# Nanobody variants against an archaeal RelE/ParE toxin

The target was an archaeal RelE/ParE family toxin from a type II toxin-antitoxin system.

Target sequence: MYKVVFTAKARKQLVELPRPVAKRIVEKVEELAMDPFSQDIKKLAGMAFYRLRVGDYRIIFDMKNDELLVLIIKVGHRKEIYK

Starting nanobody, numbered sequentially: EVQLVESGGGLVQPGGSLRLSCAASGRTDSPYIMAWYRQAPGKGRELVAGIFLGFITKYADSVKGRFTISRDNAKNTLYLQMNSLRPEDTAVYYCVASRQLIVTIGALKESDFDYWGQGTLVTVSS

Here is the predicted structure of the unmutated complex.
Amino acid sequence: MYKVVFTAKARKQLVELPRPVAKRIVEKVEELAMDPFSQDIKKLAGMAFYRLRVGDYRIIFDMKNDELLVLIIKVGHRKEIYK
Amino acid sequence: EVQLVESGGGLVQPGGSLRLSCAASGRTDSPYIMAWYRQAPGKGRELVAGIFLGFITKYADSVKGRFTISRDNAKNTLYLQMNSLRPEDTAVYYCVASRQLIVTIGALKESDFDYWGQGTLVTVSS
């Protein structure tokens, strides 16, 4: 099971979201920690990062398999997250 | 900078209930996790329940359905309602807080918590 940790930036982004959205994102990243390959993830082209889709929101994360760590880098609406 | 003070411990018979309180004081950049640990005599500390972002609750399997964690953000107070108490619940209970957001309760370690209360003793005995 992976440990899921939010960066300071991602934590701030998460608390700014409506509570139901923040809760759904937390639930989905927990599911990601249990079985990453069963989730709606995509490796971003030209980067070491992945994207998890949760409705209209995107979670950008790094996966460090040797540490069993998922590091959440950014959280946001799909129209804003890639800027 | 943040101080945590627990109260509400005591002696209770099996099947009884207790409500623990944890008053937080000091600078109030709201911690992303508040939680309860407990330590039985001669044993290590174990995580009992956590509250994330002030509203998302998670529980150790041993207390699911019996304990309820909650937080009153206006009063800066964390609660643990303990029902259907068993002798195995006898322990010192610690209120803890973290500035990190770690959402997988099974992966939390004691070192992930920046602030610790001094503990309150709960004894469940006939």
């Amino acid at each position: 099971m992976y440990k899921v940790v939010f960066t300071a930036k991602a934590r701030k982004q998460l608390v700014e979201l409506p509570r139901p959205v923040a809760k759904r994102i937390v639930e989905k990243v927990e599911e990601l920690a249990m079985d990453p390959f069963s989730q709606d993830i995509k490796k971003l082209a030209g980067m070491a990062f992945y994207r998890l889709r949760v409705g209209d929101y995107r979670i950008i994360f790094d996966m460090k398999n040797d540490e069993l760590l998922v590091l959440i880098i950014k959280v946001g609406h799909r129209k804003e997250i890639y800027k | 900078e943040v101080q945590l003070v627990e109260s509400g411990g005591g002696l209770v018979q099996p099947g009884g209930s207790l409500r623990l309180s944890c008053a937080a004081s000091g600078r109030t950049d709201s911690p992303y996790i508040m939680a309860w640990y407990r330590q039985a005599p001669g044993k290590g500390r174990e995580l009992v329940a956590g509250i994330f972002l002030g509203f998302i609750t998670k529980y150790a399997d041993s207390v699911k359905g019996r304990f309820t964690i909650s937080r009153d953000n206006a009063k800066n107070t964390l609660y643990l309602q303990m029902n259907s108490l068993r002798p195995e619940d006898t322990a010192v209970y610690y209120c803890v807080a973290s500035r990190q957001l770690i959402v997988t309760i099974g992966a939390l370690k004691e070192s992930d918590f920046d602030y610790w209360g001094q503990g309150t003793l709960v004894t469940v005995s006939s």

All structures and binding effects described here were computed, and none was measured.

## Step 1: Leu53→Lys + Val103→Leu + Ala107→Val

Together, these binder mutations were predicted to be very harmful and were dropped. Originally, Leu53 in the CDR2 loop touched target Leu14, while in CDR3, Val103 sat against target Val4, Phe6 and Val26, and Ala107 against target Lys3. The variant could not be placed reliably, so no single mutation could be blamed.

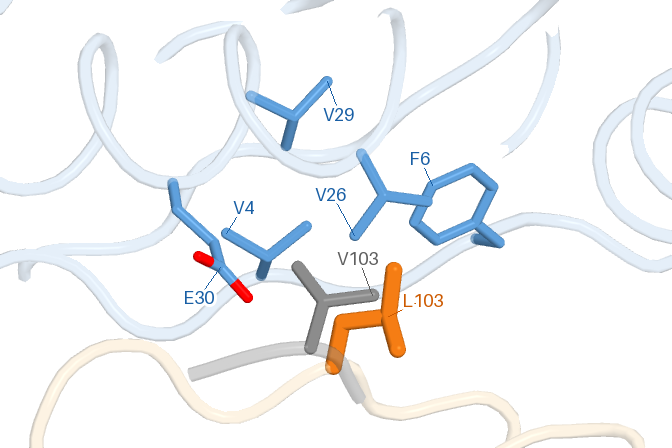
Val103→Leu near target Val4, Phe6 and Val26, with the old side chain gray, the new one orange and target residues blue. In every panel, a dashed line is a polar contact in that particular model; only those that persist from model to model count as bonds in the text.

## Step 2: Arg99→Gln

Arg99→Gln was predicted to be harmless but offered no gain, leaving the parent sequence unchanged. Both side chains at this CDR3 position only grazed target Arg11, which may explain why removing the charge mattered little.

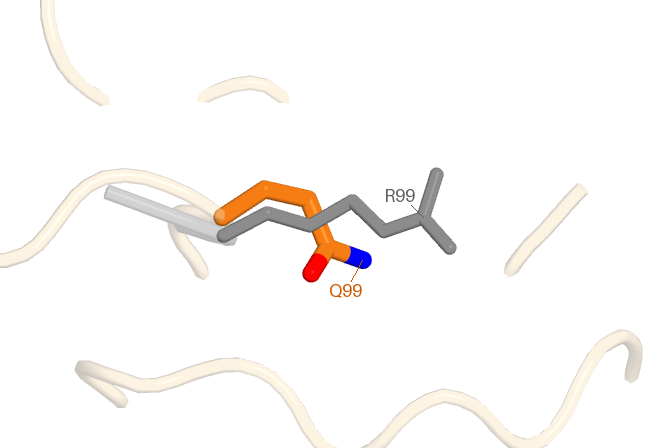
Arg99→Gln, with no target residue close enough to draw.

## Step 3: Pro31→Ile

Predicted affinity was higher with Pro31→Ile, which entered the parent sequence. Neither version of this CDR1 residue touched the target consistently, so contacts did not explain the gain. Removing proline's backbone constraint may have let the loop settle differently.

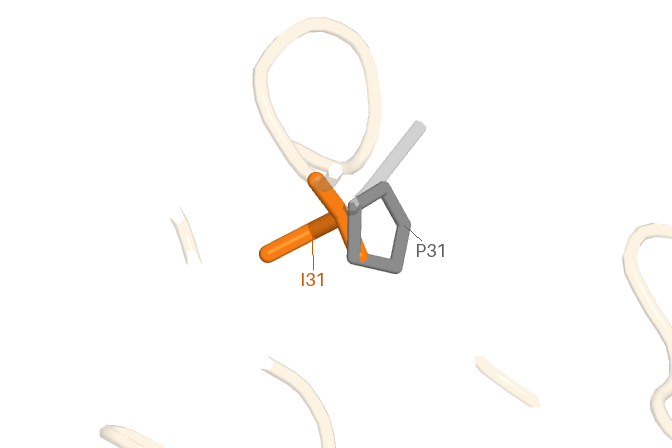
Pro31→Ile, with no target residue near enough to show.

## Step 4: Tyr32→Arg

Tyr32→Arg was predicted to weaken binding and was not kept. The CDR1 tyrosine had rested on Arg11 and Val15 of a target helix. Arginine retained only the Arg11 contact, bringing two positive charges together. Charge may be unwelcome at this position, and new contacts from binder Leu53 and Phe55 did not compensate.

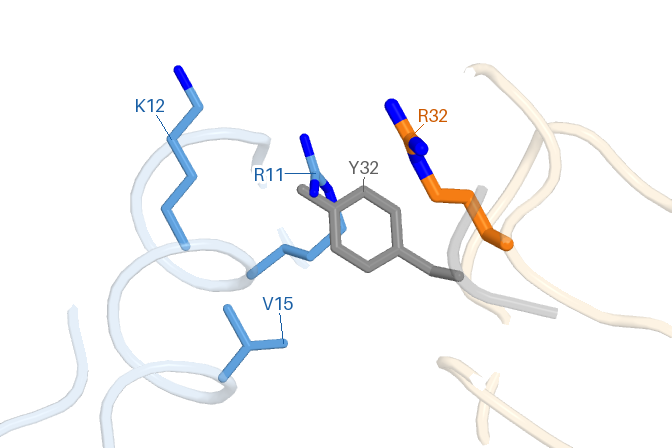
Tyr32→Arg beside target Arg11, Lys12 and Val15.

## Step 5: Val103→Arg

With Val103→Arg, predicted affinity was lower, so valine stayed. It had made a backbone hydrogen bond with target Val4 and nestled among target Val4, Phe6 and Val26. Arginine, probably too long and polar for that patch, only brushed target Met1 and Val4. The binder shifted, gaining some contacts but losing its salt bridge to target Glu30 and the backbone bond from its Leu101 to target Phe6.

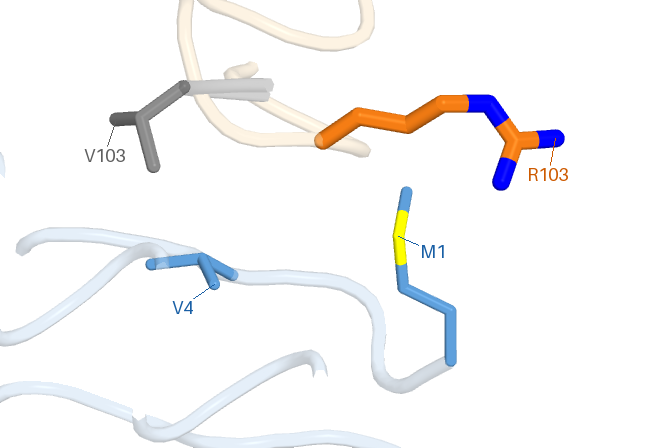
Val103→Arg near target Met1 and Val4, with the old binder overlaid on the new pose.

## Step 6: Tyr32→Trp + Phe55→Tyr + Ile56→Tyr

This trio left predicted affinity about the same and was not adopted. Binder position 32 still touched target Arg11 and Val15, and position 55 still met target Arg19. Binder Tyr56 kept isoleucine's contacts with target Lys23 and Val26, adding one with Glu27 and a hydrogen bond to Glu30. The extra contacts brought no net benefit.

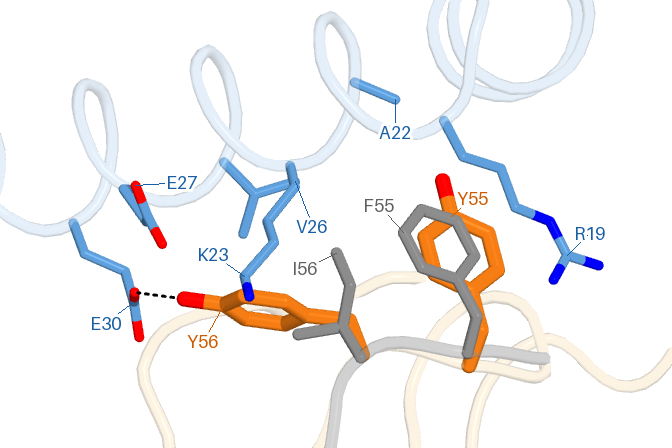
Ile56→Tyr + Phe55→Tyr along target Arg19, Lys23, Val26, Glu27 and Glu30.

## Step 7: Ile105→Phe

Ile105→Phe was predicted to strengthen binding greatly and joined the parent sequence. Isoleucine had made no lasting contact, and phenylalanine merely skimmed target Glu30, too little to explain the gain. Elsewhere, binder Tyr32 gained a hydrogen bond to target Arg11 and binder Ile102 reached target Val5, so the ring may have acted indirectly by shaping CDR3.

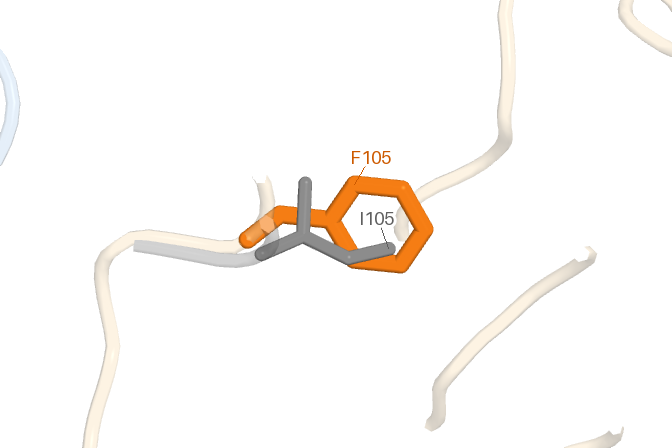
Ile105→Phe, with no target residue within drawing range.

## Step 8: Tyr32→Asp + Leu101→Phe + Thr104→Phe

Predicted affinity was far lower for this combination, which was discarded. Binder Asp32 formed a salt bridge with target Arg11, and both new phenylalanines reached target Glu30. However, binder position 101 lost its backbone bond to target Phe6, and positions 103 and 104 lost their hydrogen bonds to target Val4. Disrupted pairing between CDR3 and this target strand was a likely cause.

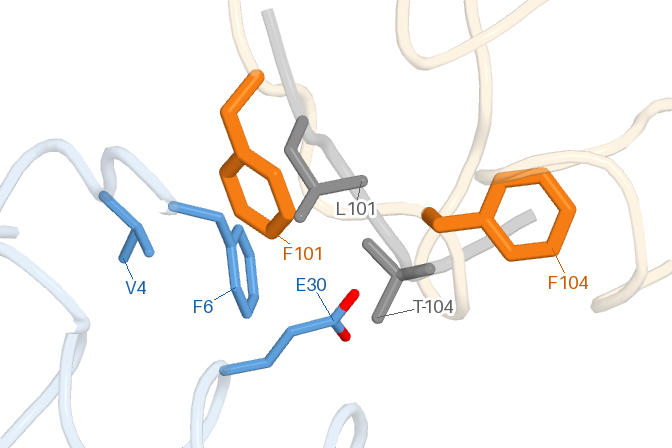
Leu101→Phe + Thr104→Phe near target Val4, Phe6 and Glu30, with the old binder laid over the new pose.

## Step 9: Phe55→Met + Lys58→Thr + Phe105→Leu

These mutations were predicted to weaken binding sharply, and the parent sequence stood. They removed a ring lying on target Arg19, the charge paired with target Glu30, and the phenylalanine from step 7. No dependable model of the complex emerged, and their separate effects remained unknown.

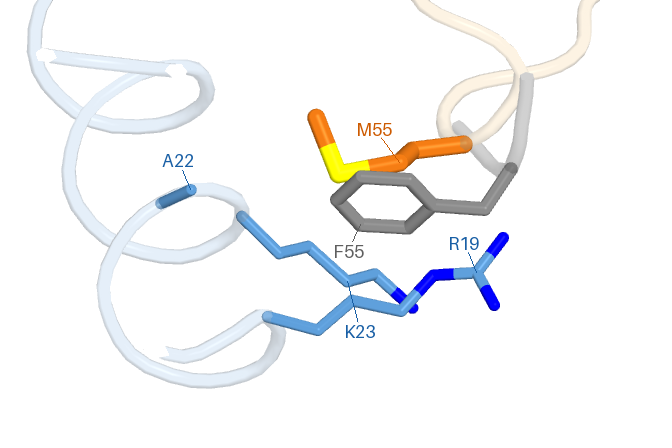
Phe55→Met beside target Arg19, Ala22 and Lys23.

## Step 10: Phe55→His

Phe55→His was predicted to be harmless, though it was not carried forward. Histidine lay against target Arg19 as phenylalanine had, and binder Tyr32 picked up target Val15. A smaller, more polar ring apparently served equally well.

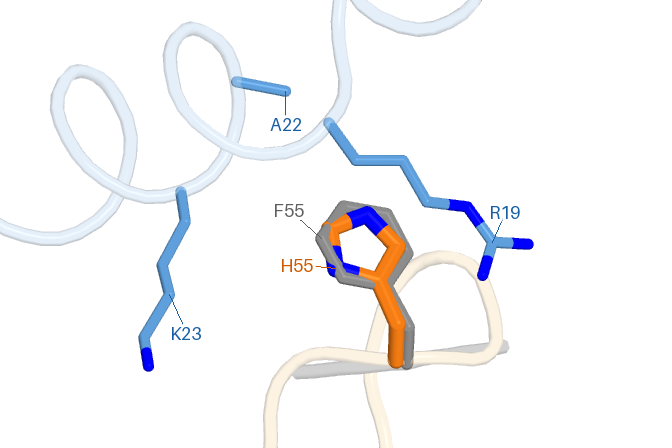
Phe55→His near target Arg19, Ala22 and Lys23.

## Step 11: Thr104→Tyr

Thr104→Tyr was predicted to be very harmful and was rejected. Threonine had touched target Val4 and hydrogen-bonded to its backbone, whereas tyrosine lay against target Met1 and Met34. Hydrogen bonds from binder Leu101 to target Phe6 and binder Tyr32 to target Arg11 also vanished. The bulky ring probably could not fit beside the strand as threonine did.

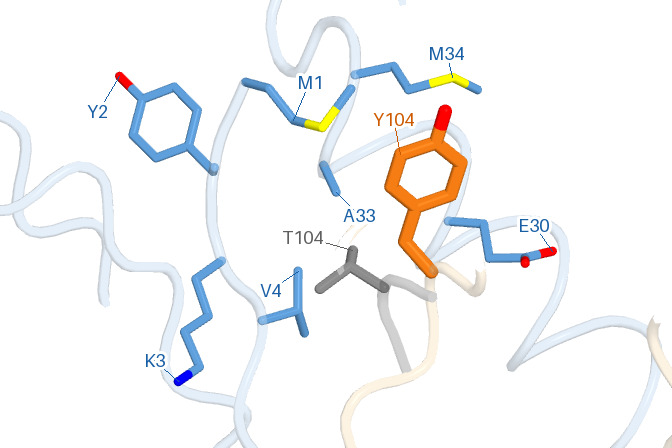
Thr104→Tyr among target Met1, Val4, Glu30 and Met34.

## Step 12: Ala107→Tyr

Predicted affinity fell with Ala107→Tyr, so alanine remained. Tyrosine exchanged alanine's contact with target Lys3 for packing against target Met1 and a hydrogen bond to its backbone. Binder Tyr32 gained target Val15 but lost its hydrogen bond to Arg11, suggesting that the added bulk disturbed the wider fit.

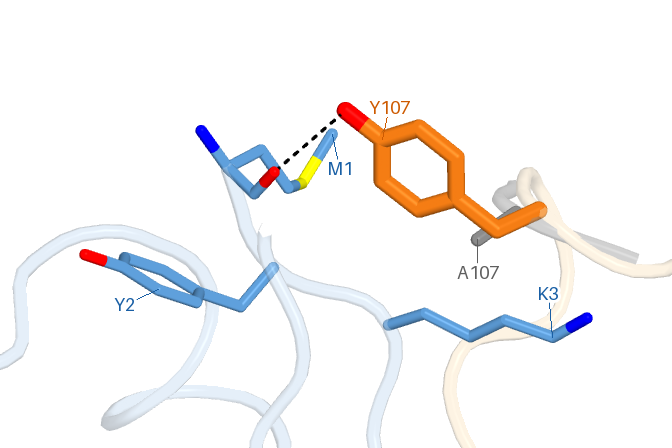
Ala107→Tyr beside target Met1, Tyr2 and Lys3.

## Step 13: Tyr32→Asp

On its own, Tyr32→Asp was predicted to weaken binding and was set aside. A salt bridge to target Arg11 replaced tyrosine's hydrogen bond and packing there. Both charges had now fared poorly at this position, perhaps because stripping water from a charged group cost more than its contacts returned.

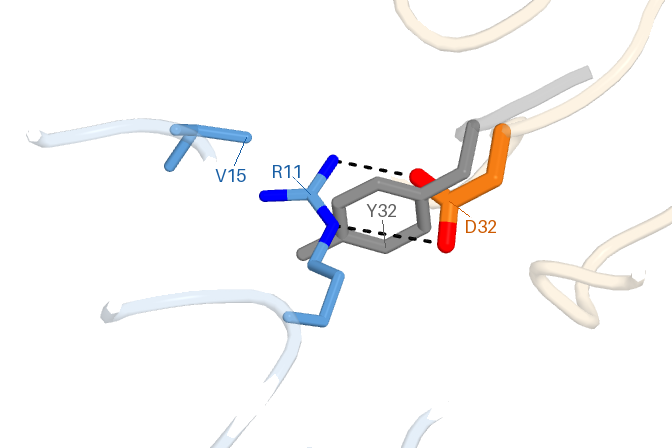
Tyr32→Asp near target Arg11 and Val15.

## Step 14: Lys58→Asn + Leu101→Ser + Ile102→Leu

This set gave much lower predicted affinity and was not retained. Binder Asn58 lost the salt bridge to target Glu30, and binder Leu102 kept target Lys3 but lost Val5. Binder Ser101 hydrogen-bonded to target Arg11 and still touched Phe6, but without leucine's backbone bond. Any of these losses could have contributed.

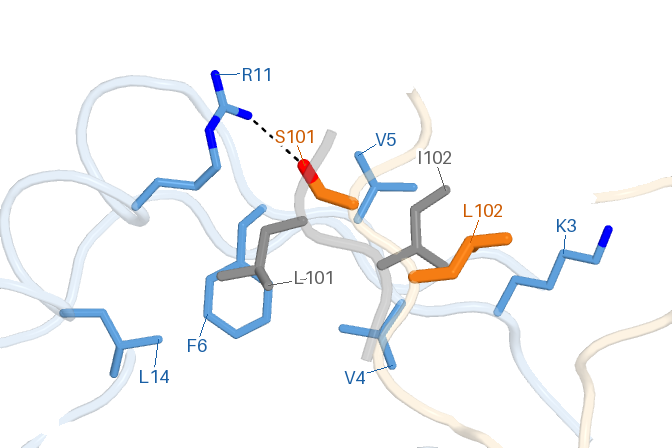
Leu101→Ser + Ile102→Leu along target Lys3, Val5, Phe6 and Arg11.

## Step 15: Val103→Thr

Val103→Thr was predicted to be highly harmful, leaving valine in place. Threonine preserved the backbone bond with target Val4 but lost the packing against target Val4, Phe6 and Val26. Because it essentially swaps one methyl group for a hydroxyl, the result pointed to a need for nonpolar character as well as shape.

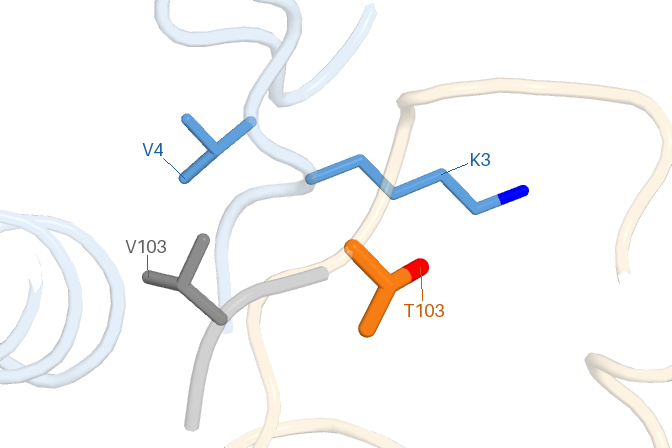
Val103→Thr near target Lys3 and Val4, with the old binder superimposed on the new pose.

## Step 16: Tyr32→Ser + Lys58→Arg + Ser98→Ala

The three mutations were predicted to be helpful together, and all entered the parent sequence. Binder Ser32 preserved the hydrogen bond and packing with target Arg11, and binder Arg58 the salt bridge with target Glu30. Binder position 98 made no stable contact either way.

Elsewhere, binder Ile31 gained a backbone hydrogen bond to target Arg11 and binder Leu53 reached target Arg11 and Val15, although binder Ile102 lost target Val5. A closer fit against the helix was plausible, but no mutation could be credited alone.

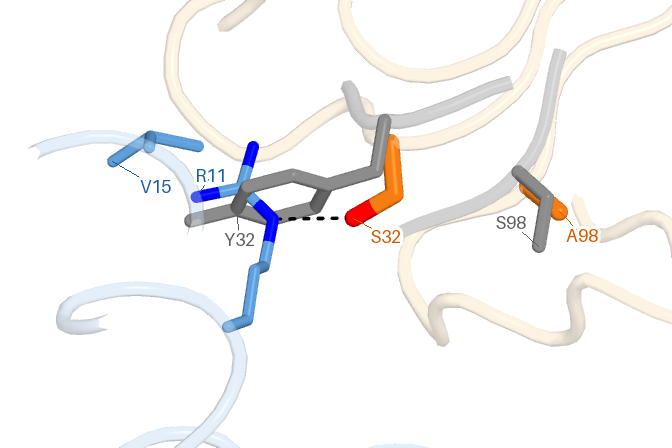
Tyr32→Ser + Ser98→Ala with target Arg11 and Val15.

## Step 17: Leu101→Lys + Ala107→Gly + Asp112→Tyr

Predicted binding was far weaker with these changes, and none was kept. Binder Lys101 lost leucine's backbone bond and packing with target Phe6 and put a positive charge beside target Arg11. Binder positions 107 and 112 gave up their respective packing and salt bridge with target Lys3, and CDR1 lost its hydrogen bonds to target Arg11. Repulsion and lost anchoring may both have mattered.

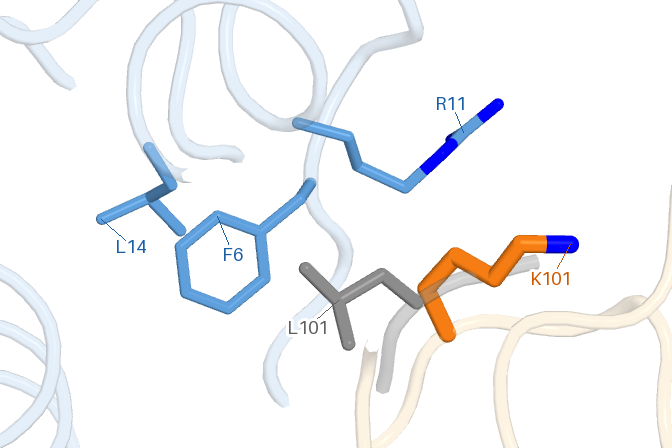
Leu101→Lys beside target Phe6, Arg11 and Leu14.

## Step 18: Leu53→Phe

Leu53→Phe was predicted to weaken binding severely and was dropped. Like leucine, phenylalanine touched target Arg11, Leu14 and Val15. Yet binder Ile56 lost target Lys23 and binder Val103 lost target Val26, as though the larger ring had propped the surfaces apart.

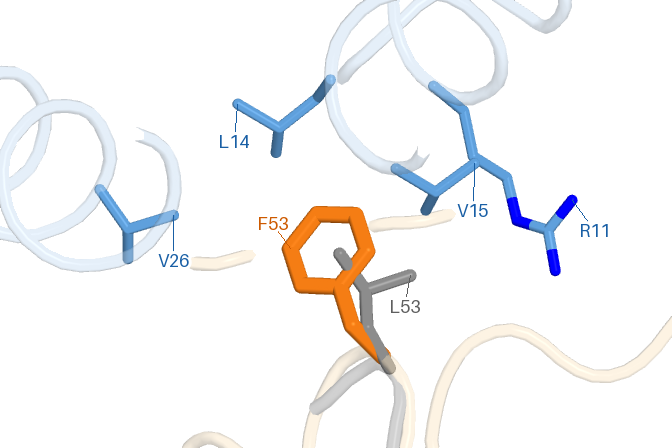
Leu53→Phe among target Arg11, Leu14, Val15 and Val26.

## Pro31→Ile + Tyr32→Ser + Lys58→Arg + Ser98→Ala + Ile105→Phe

The best design combined steps 3, 7 and 16. Its interface was modelled with confidence, and its predicted affinity was far higher than that of the starting nanobody.

Final sequence: EVQLVESGGGLVQPGGSLRLSCAASGRTDSISIMAWYRQAPGKGRELVAGIFLGFITRYADSVKGRFTISRDNAKNTLYLQMNSLRPEDTAVYYCVAARQLIVTFGALKESDFDYWGQGTLVTVSS

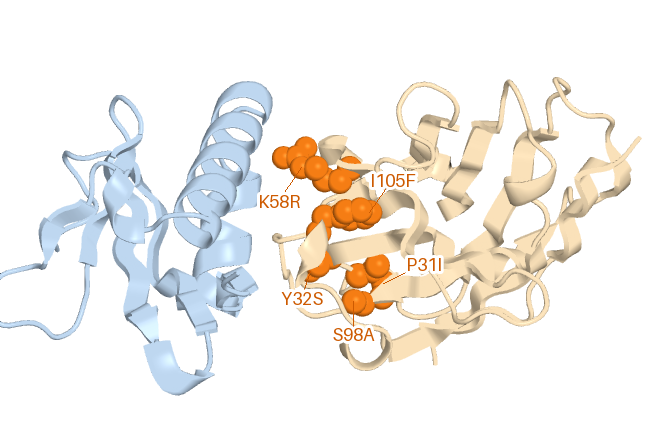
The whole final complex, with the target pale blue, the binder pale orange and side chains that differ from the start as orange spheres.

## What this target wants from a binder

The predictions favored a CDR3 paired with the target's strand, through hydrogen bonds from binder Leu101 to target Phe6 and from binder Val103 and Thr104 to target Val4. Position 103 did best with compact, nonpolar valine, and 104 with threonine. Salt bridges from binder Asp112 to target Lys3 and from a positive residue at 58 to target Glu30 accompanied this core, though neither was tested alone.

Against the target's helices, the models favored leucine at binder position 53 and an uncharged hydrogen-bonding residue at 32, while 55 tolerated different rings. Binder Ile31 and Phe105 were predicted to help despite little direct contact when introduced.

The predictions argued against polar side chains at binder position 103, either charge at 32, and bulky aromatics at 53, 104 or 107. New contacts generally did not make up for disturbing the strand pairing or its nonpolar packing.